The target is 50S ribosomal protein L29 from Candidatus Blackburnbacteria.

Target sequence: MQELQKLSKEEKIKDLLQKREDTIAKIKELYKNFRGVSHENSSAEIKQVRIKVLEGFVDSLNKELISLGYTFKGRR

Starting antibody Fv, with heavy (HC) and light (LC) chains each numbered sequentially: VH: EVQLQESGPSLVKPSQTLSLTCSVTGVSITDEPWNWIRKFPGNKFEYMGYIYDEWVTNYNPSLKSRISFTRDTSKNQFYLKLNSVTTEDTATYYCAINFGTIWGAGTTVTVSS VL: DVVMTQSPVSLPVSLGDQASISCRSSQSSLDSDSSDWLHWFLQKPGQSPKLLIYKVSNRKSGVPDRFSGSGSGTDFTFKISRVEAEDLGVYFCFQWDSWPFTFGGGTKLEIK

Co-folded model of the target and the binder:
Amino acid sequence: MQELQKLSKEEKIKDLLQKREDTIAKIKELYKNFRGVSHENSSAEIKQVRIKVLEGFVDSLNKELISLGYTFKGRR
Amino acid sequence: EVQLQESGPSLVKPSQTLSLTCSVTGVSITDEPWNWIRKFPGNKFEYMGYIYDEWVTNYNPSLKSRISFTRDTSKNQFYLKLNSVTTEDTATYYCAINFGTIWGAGTTVTVSS
Amino acid sequence: DVVMTQSPVSLPVSLGDQASISCRSSQSSLDSDSSDWLHWFLQKPGQSPKLLIYKVSNRKSGVPDRFSGSGSGTDFTFKISRVEAEDLGVYFCFQWDSWPFTFGGGTKLEIK
Repeated sequence: MQELQKLSKEEKIKDLLQKREDTIAKIKELYKNFRGVSHENSSAEIKQVRIKVLEGFVDSLNKELISLGYTFKGRR
Repeated sequence: EVQLQESGPSLVKPSQTLSLTCSVTGVSITDEPWNWIRKFPGNKFEYMGYIYDEWVTNYNPSLKSRISFTRDTSKNQFYLKLNSVTTEDTATYYCAINFGTIWGAGTTVTVSS
Repeated sequence: DVVMTQSPVSLPVSLGDQASISCRSSQSSLDSDSSDWLHWFLQKPGQSPKLLIYKVSNRKSGVPDRFSGSGSGTDFTFKISRVEAEDLGVYFCFQWDSWPFTFGGGTKLEIK
């Protein structure tokens, strides 16, 4: 029972880390396109909203990972 | 013209699941925050959360164990499910885009025996 | 949770008066990009809310220039330079900087 629950926790951490990596990649892509293609105030504001949402999601993933015992190495 | 319209039951019994649909016209649902917000009797608003895409969602901690959002981009709709409702979930429910840039008309849901 | 405190709760005015509404947050913004994420909405009886001011001071397209917003940190102000009959209703501030996002308690703008 404890072994099974420990494996489930490790699988959850792995899933959360994958989601975190994918989300950071989306943020980097938005920064790239924002700098190169922003043409209008409304378009720039929409991209700022998207980045804010995705950064908030990364923060929530970080908190959940910490609650499961994951330790960040300071890498970003 | 961008418009949002909530639909679903006006009466739900305690312990049941409340399911609401937001139908969107005038714009396609894209990867951006699509919101659910409710207003209780007494004019108090609660921000319930948003769905950004199929992965990125955020739920108010007061509702996290009971609430889920989904979307269907082919139907241009997004959805709210709220499990295990009580009379304290009686409210007018609104969908909105981009943290309230545009709001739907609202639908009043009463939870009663 | 961030508590948004609006004052006054009720603001009776005569048409043509200036109106001023305060919104105070229980904590300052934690967002590193230094933007204050605060909206002002108006809800008239029987209608859904409408966005007037986004990100503290920006008027939404189509909002008359008699409406303005200002502030930073924990203190925010919404002003109407000359109240018209169409401006009556309940005004709400809304913060979307710190999760969960929260609304103020509302200020009812009404005729004296």

All structures and binding outcomes here are computational predictions, not experimental measurements.

The first candidate, HC P33L/LC W37F, is disfavored by the calculation. It replaces a rigid proline in CDR-H1 with leucine and shrinks an aromatic residue in the LC framework. Neither the starting design nor the variant settles into a reliable position on the target, so contacts cannot explain the drop or assign it to either change. The starting design remains the baseline.

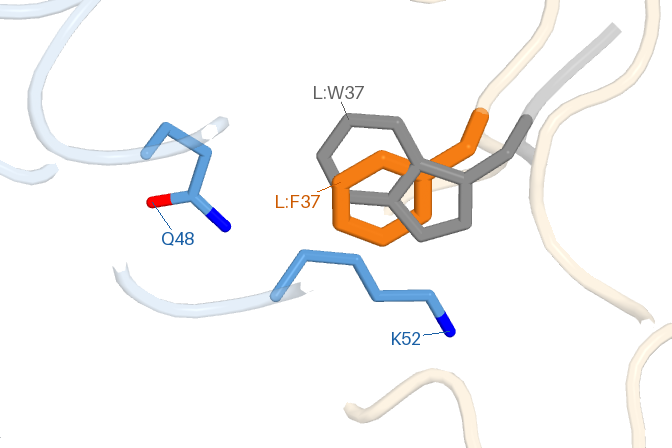
LC W37F near target Q48 and K52, with the old side chain in gray, the new one in orange and target residues in blue. These views use one predicted model apiece and draw its polar contacts as dashes; a bond that most other predictions lack is treated as absent in the text.

With HC Y52I/LC Y54I, computed binding stays about level. A tyrosine in CDR-H2 and another in CDR-L2 each give up ring and hydroxyl for a branched aliphatic side chain. The placement of the antibody is still too uncertain to interpret, and the pair is set aside.

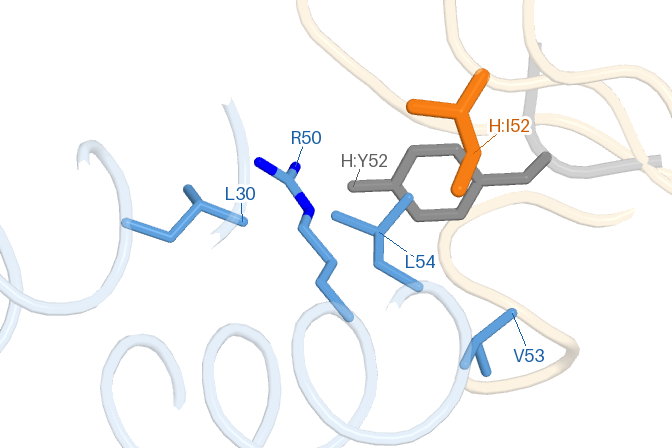
HC Y52I beside target L30, R50, V53 and L54.

HC V56I is predicted to strengthen binding. Where the model with valine offers no dependable arrangement, there is now a defined complex, in which this CDR-H2 isoleucine rests against target F57. Isoleucine keeps valine's branching and reaches one carbon farther, which may help it meet the nonpolar ring. This becomes the baseline.

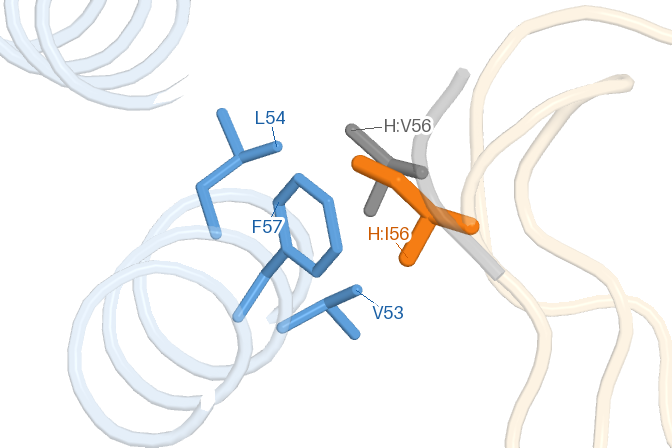
HC V56I with target V53, L54 and F57.

Computed binding goes up with LC Y54T. The CDR-L2 tyrosine lies against target E45 and hydrogen-bonds to it, whereas threonine makes no consistent contact, and the antibody shifts on the target. In the new arrangement HC Y50 and HC N58 hydrogen-bond to the backbone of target V53 and G56, respectively, and HC W55 meets target D22. The shift costs the backbone hydrogen bond from HC D31 to target R50 and the packing of HC Y52 on target L54.

Removing the ring may let the HC seat better, although isoleucine here brought no gain in its earlier pairing, so size alone is not a sure explanation. The threonine is carried forward.

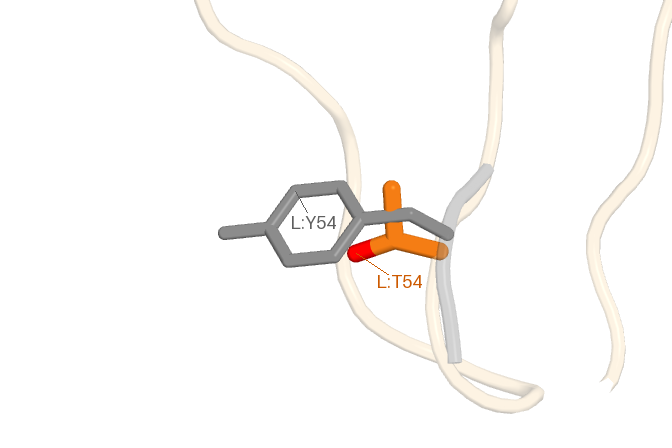
LC Y54T, with the old binder laid onto the new pose and no target residue close enough to draw.

HC Y50I/Y52R is predicted to bind much more weakly. In the baseline, both CDR-H2 tyrosines cover target V53, and HC Y50 also hydrogen-bonds to the backbone of target V53 and F57. The variant no longer has a well-defined binding mode. Losing both rings, while bringing a positive charge to a nonpolar patch near target R50, is a plausible cause, but the two effects cannot be separated. Both tyrosines stay.

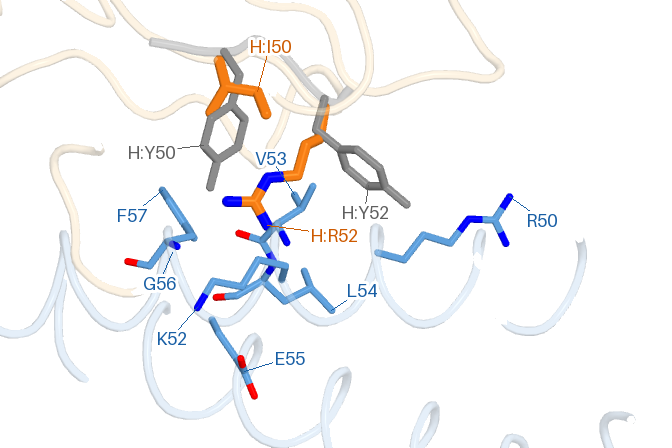
HC Y50I/Y52R laid onto the earlier design's pose, with target R50, K52, V53, L54, E55, G56 and F57.

The calculation favors HC D31G/F99E. In CDR-H1, the aspartate has no persistent contact, while the glycine hydrogen-bonds through its backbone to target R50, and neighboring HC E32 gains a salt bridge to the same arginine. In CDR-H3, phenylalanine on target V53 gives way to glutamate packed against target V49, presumably through its methylenes. HC Y52 regains target L54 and HC I56 reaches target K26, while HC P33 leaves target V49 and LC W99 loses its packing and backbone hydrogen bond with target D59.

Glycine's flexibility may let CDR-H1 fit around the arginine, but neither change can be credited alone. Both enter the baseline.

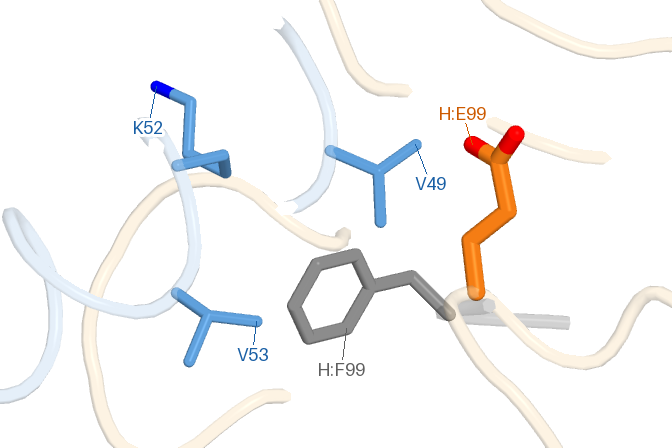
HC F99E near target V49, K52 and V53.

HC Y50L leaves predicted binding essentially unchanged. Leucine still covers target V53 but cannot make the tyrosine's two hydrogen bonds to the target backbone. The contacts of HC W55 with target F57 and HC I56 with target K26 also go. Nonpolar cover therefore seems to matter more here than the hydroxyl. Since leucine is tolerated, the earlier HC Y50I/Y52R result may owe more to the arginine or to isoleucine's different shape. The baseline keeps tyrosine.

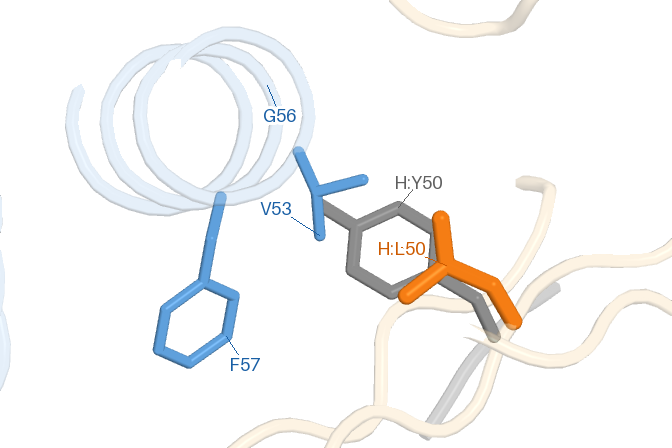
HC Y50L alongside target V53, G56 and F57.

LC D97V is predicted to weaken binding. The CDR-L3 aspartate forms a salt bridge with target K52, which valine only grazes. Across the interface, HC Y52 comes away from target V53 and HC W55 from target F57. A nonpolar group is a poor partner for the lysine's charged tip, though the lost HC packing may matter as well. The change is dropped.

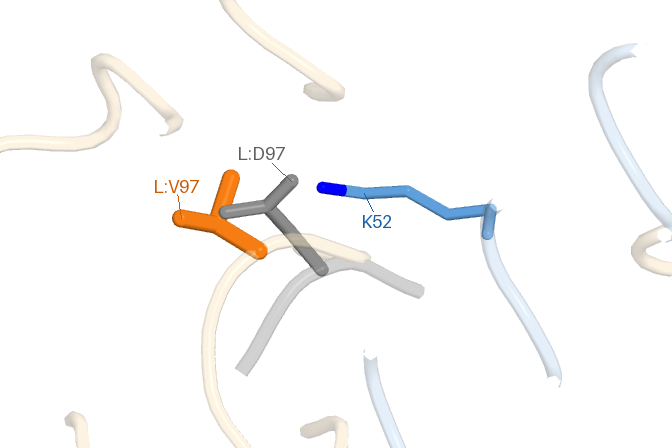
LC D97V next to target K52.

For LC D97Q, computed binding is about the same as the baseline's. Glutamine also gives up the salt bridge and makes only marginal contact with target K52, but no losses appear elsewhere. The charge pair thus looks dispensable, and valine's penalty more likely reflects its nonpolar, branched side chain or the disturbance that accompanies it. With nothing gained, aspartate stays.

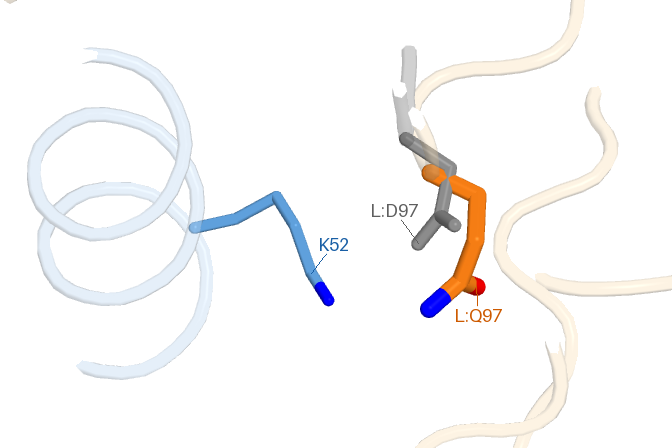
LC D97Q next to target K52.

Computed binding falls sharply with HC E99H. Glutamate lies against target V49, whereas with histidine the complex cannot be placed with confidence. A stiff ring without the negative charge may fit poorly between target V49 and the nearby K52. Phenylalanine did allow a defined complex before HC D31G/F99E, however, so rings are not simply excluded, and the packing contact alone does not explain so large a drop. Glutamate is retained.

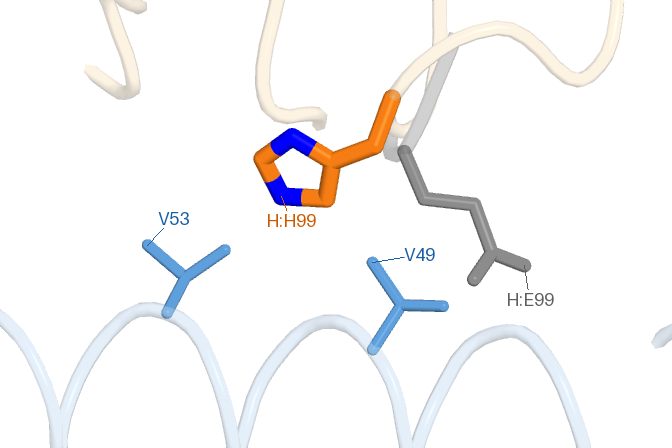
HC E99H with target V49 and V53.

HC N58Q/LC W96F is predicted to bind more tightly. In CDR-H2, glutamine keeps the asparagine's packing on target F57 but loses its hydrogen bonds to target S60 and the G56 backbone. In CDR-L3, tryptophan contacts only target K52, whereas phenylalanine fits against V49, K52 and V53. LC D97 adds packing on that lysine, while HC Y50 loses both hydrogen bonds to the target backbone and HC Y52 leaves target V53.

The smaller ring appears to nestle better against the helix, and the improvement comes despite the lost hydrogen bonds. Neither change is tested alone, and the pair becomes the baseline.

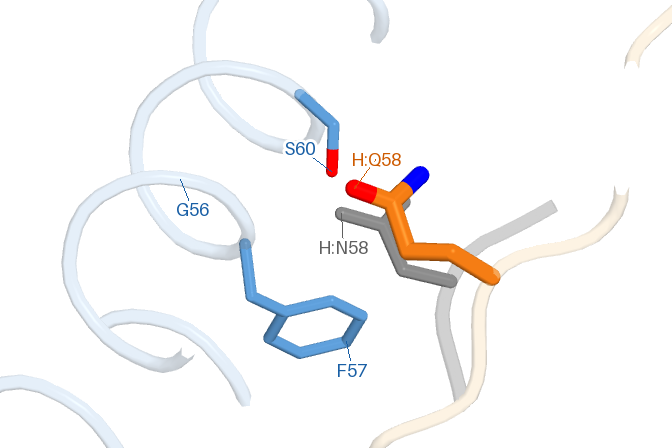
HC N58Q near target G56, F57 and S60.

HC I56V, a return to the starting residue, makes little difference to the calculation. Valine keeps the contacts with target L54 and F57 and loses only the one with K26. The extra carbon that helped earlier seems less important now, perhaps because other changes hold the complex in place. Isoleucine remains in the baseline.

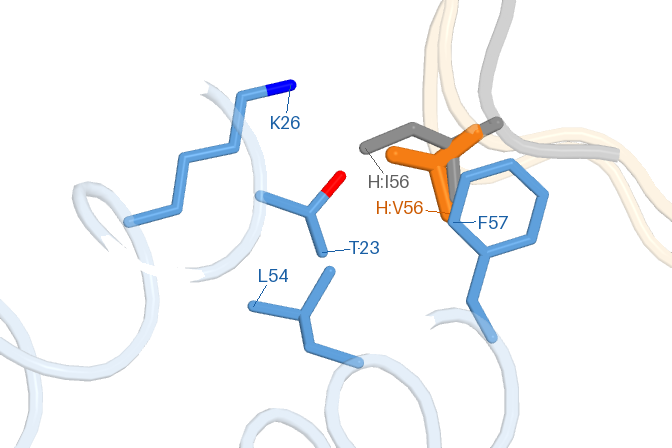
HC I56V among target T23, K26, L54 and F57.

HC T57I is neutral for predicted binding. Threonine and isoleucine alike just brush target F57, so the added hydrophobic surface at this CDR-H2 position apparently finds little to bury against. It is not adopted.

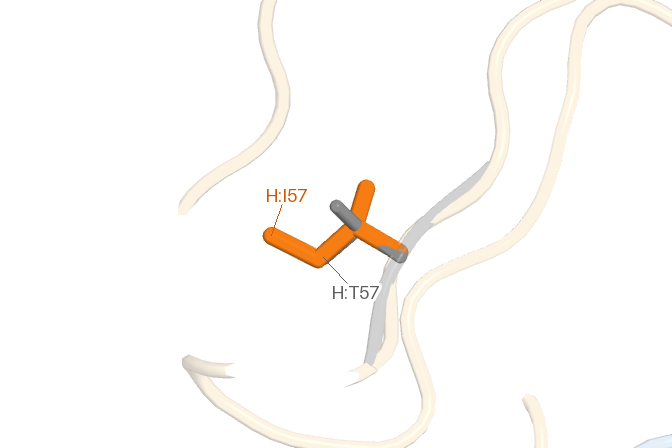
HC T57I, with no target residue close enough to draw.

HC T57I/LC S98K likewise leaves computed binding about where it is. The isoleucine again only skims target F57, and neither serine nor lysine in CDR-L3 holds a contact with the target. Both positions seem peripheral, and the baseline stands.

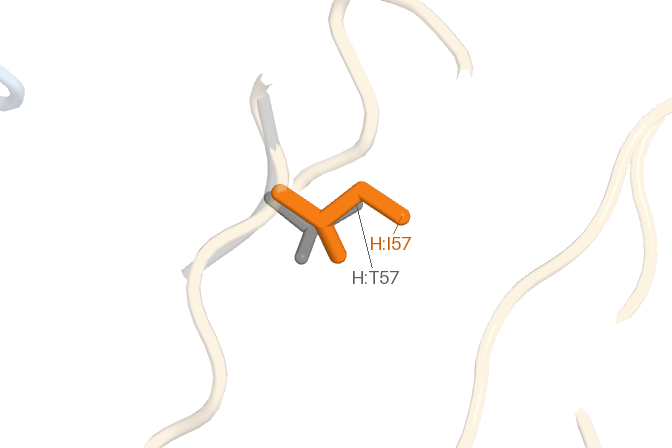
HC T57I in the double variant, with no target residue near enough to show.

LC W37L is strongly disfavored by the calculation. Although it belongs to the framework, this tryptophan spreads over target Q48, V49 and K52, and with leucine the model loses its defined binding mode. The broad indole probably supplies a surface that a smaller side chain cannot replace. That would also fit the earlier drop with phenylalanine, though HC P33L confounds that comparison. Tryptophan stays.

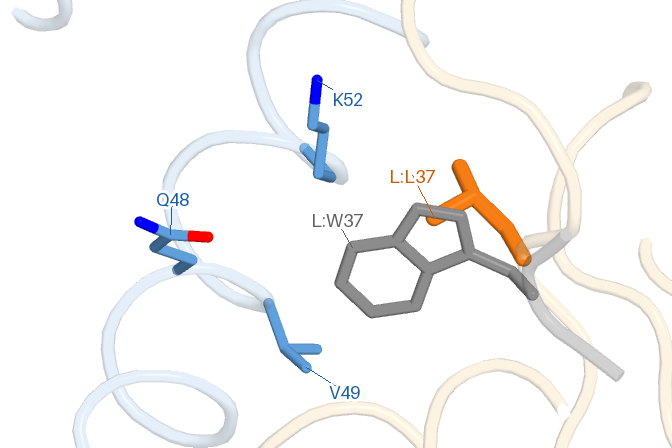
LC W37L against target Q48, V49 and K52.

The best design overall is the baseline reached with HC N58Q/LC W96F, carrying HC D31G/V56I/N58Q/F99E and LC Y54T/W96F. It is predicted to bind much more tightly than the start, with moderate confidence in the modelled interface.

Final sequence: VH: EVQLQESGPSLVKPSQTLSLTCSVTGVSITGEPWNWIRKFPGNKFEYMGYIYDEWITQYNPSLKSRISFTRDTSKNQFYLKLNSVTTEDTATYYCAINEGTIWGAGTTVTVSS VL: DVVMTQSPVSLPVSLGDQASISCRSSQSSLDSDSSDWLHWFLQKPGQSPKLLITKVSNRKSGVPDRFSGSGSGTDFTFKISRVEAEDLGVYFCFQFDSWPFTFGGGTKLEIK

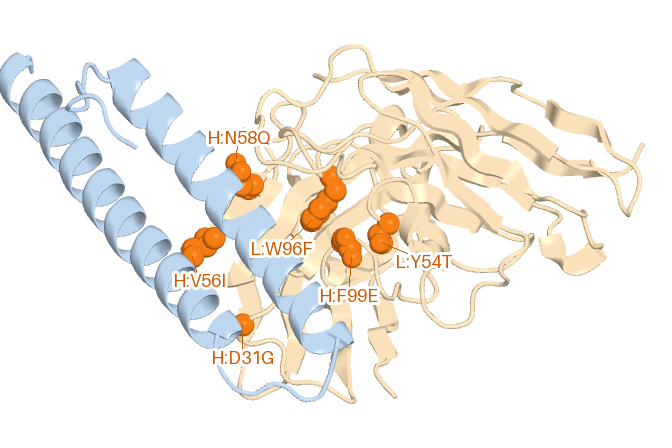
The whole final complex, with the target in pale blue, the binder in pale orange and side chains that differ from the start as orange spheres.

Against this target, the predictions favor nonpolar cover along the helical surface formed by V49, V53, L54 and F57, together with the stalk of K52. On the LC side, that means a broad tryptophan at 37 and, as part of a favored pair, phenylalanine at 96. On the HC side, P33 and tyrosine or leucine at 50 cover target V53, and Y52 lies on target R50 and L54. Isoleucine, or valine in the refined interface, suits HC 56 against target L54 and F57, with HC Q58 also on that ring. HC N98 and E99 meet target V49, and HC W55 reaches target K19.

Polar partners line the edges. Target R50 takes the HC G31 backbone and the HC E32 carboxylate, while target Q48 and E45 pair with LC K55 and K60. Beside target K52, LC 97 does best with a polar residue, either aspartate or glutamine, and threonine is preferred over tyrosine at LC 54.

The calculations argue against shrinking LC W37, placing histidine at HC 99 or valine at LC 97, and combining HC Y50I/Y52R, and they show no reward for the changes tried at HC 57 and LC 98. Overall, they favor a close nonpolar fit on the helix more than the preservation of any one hydrogen bond.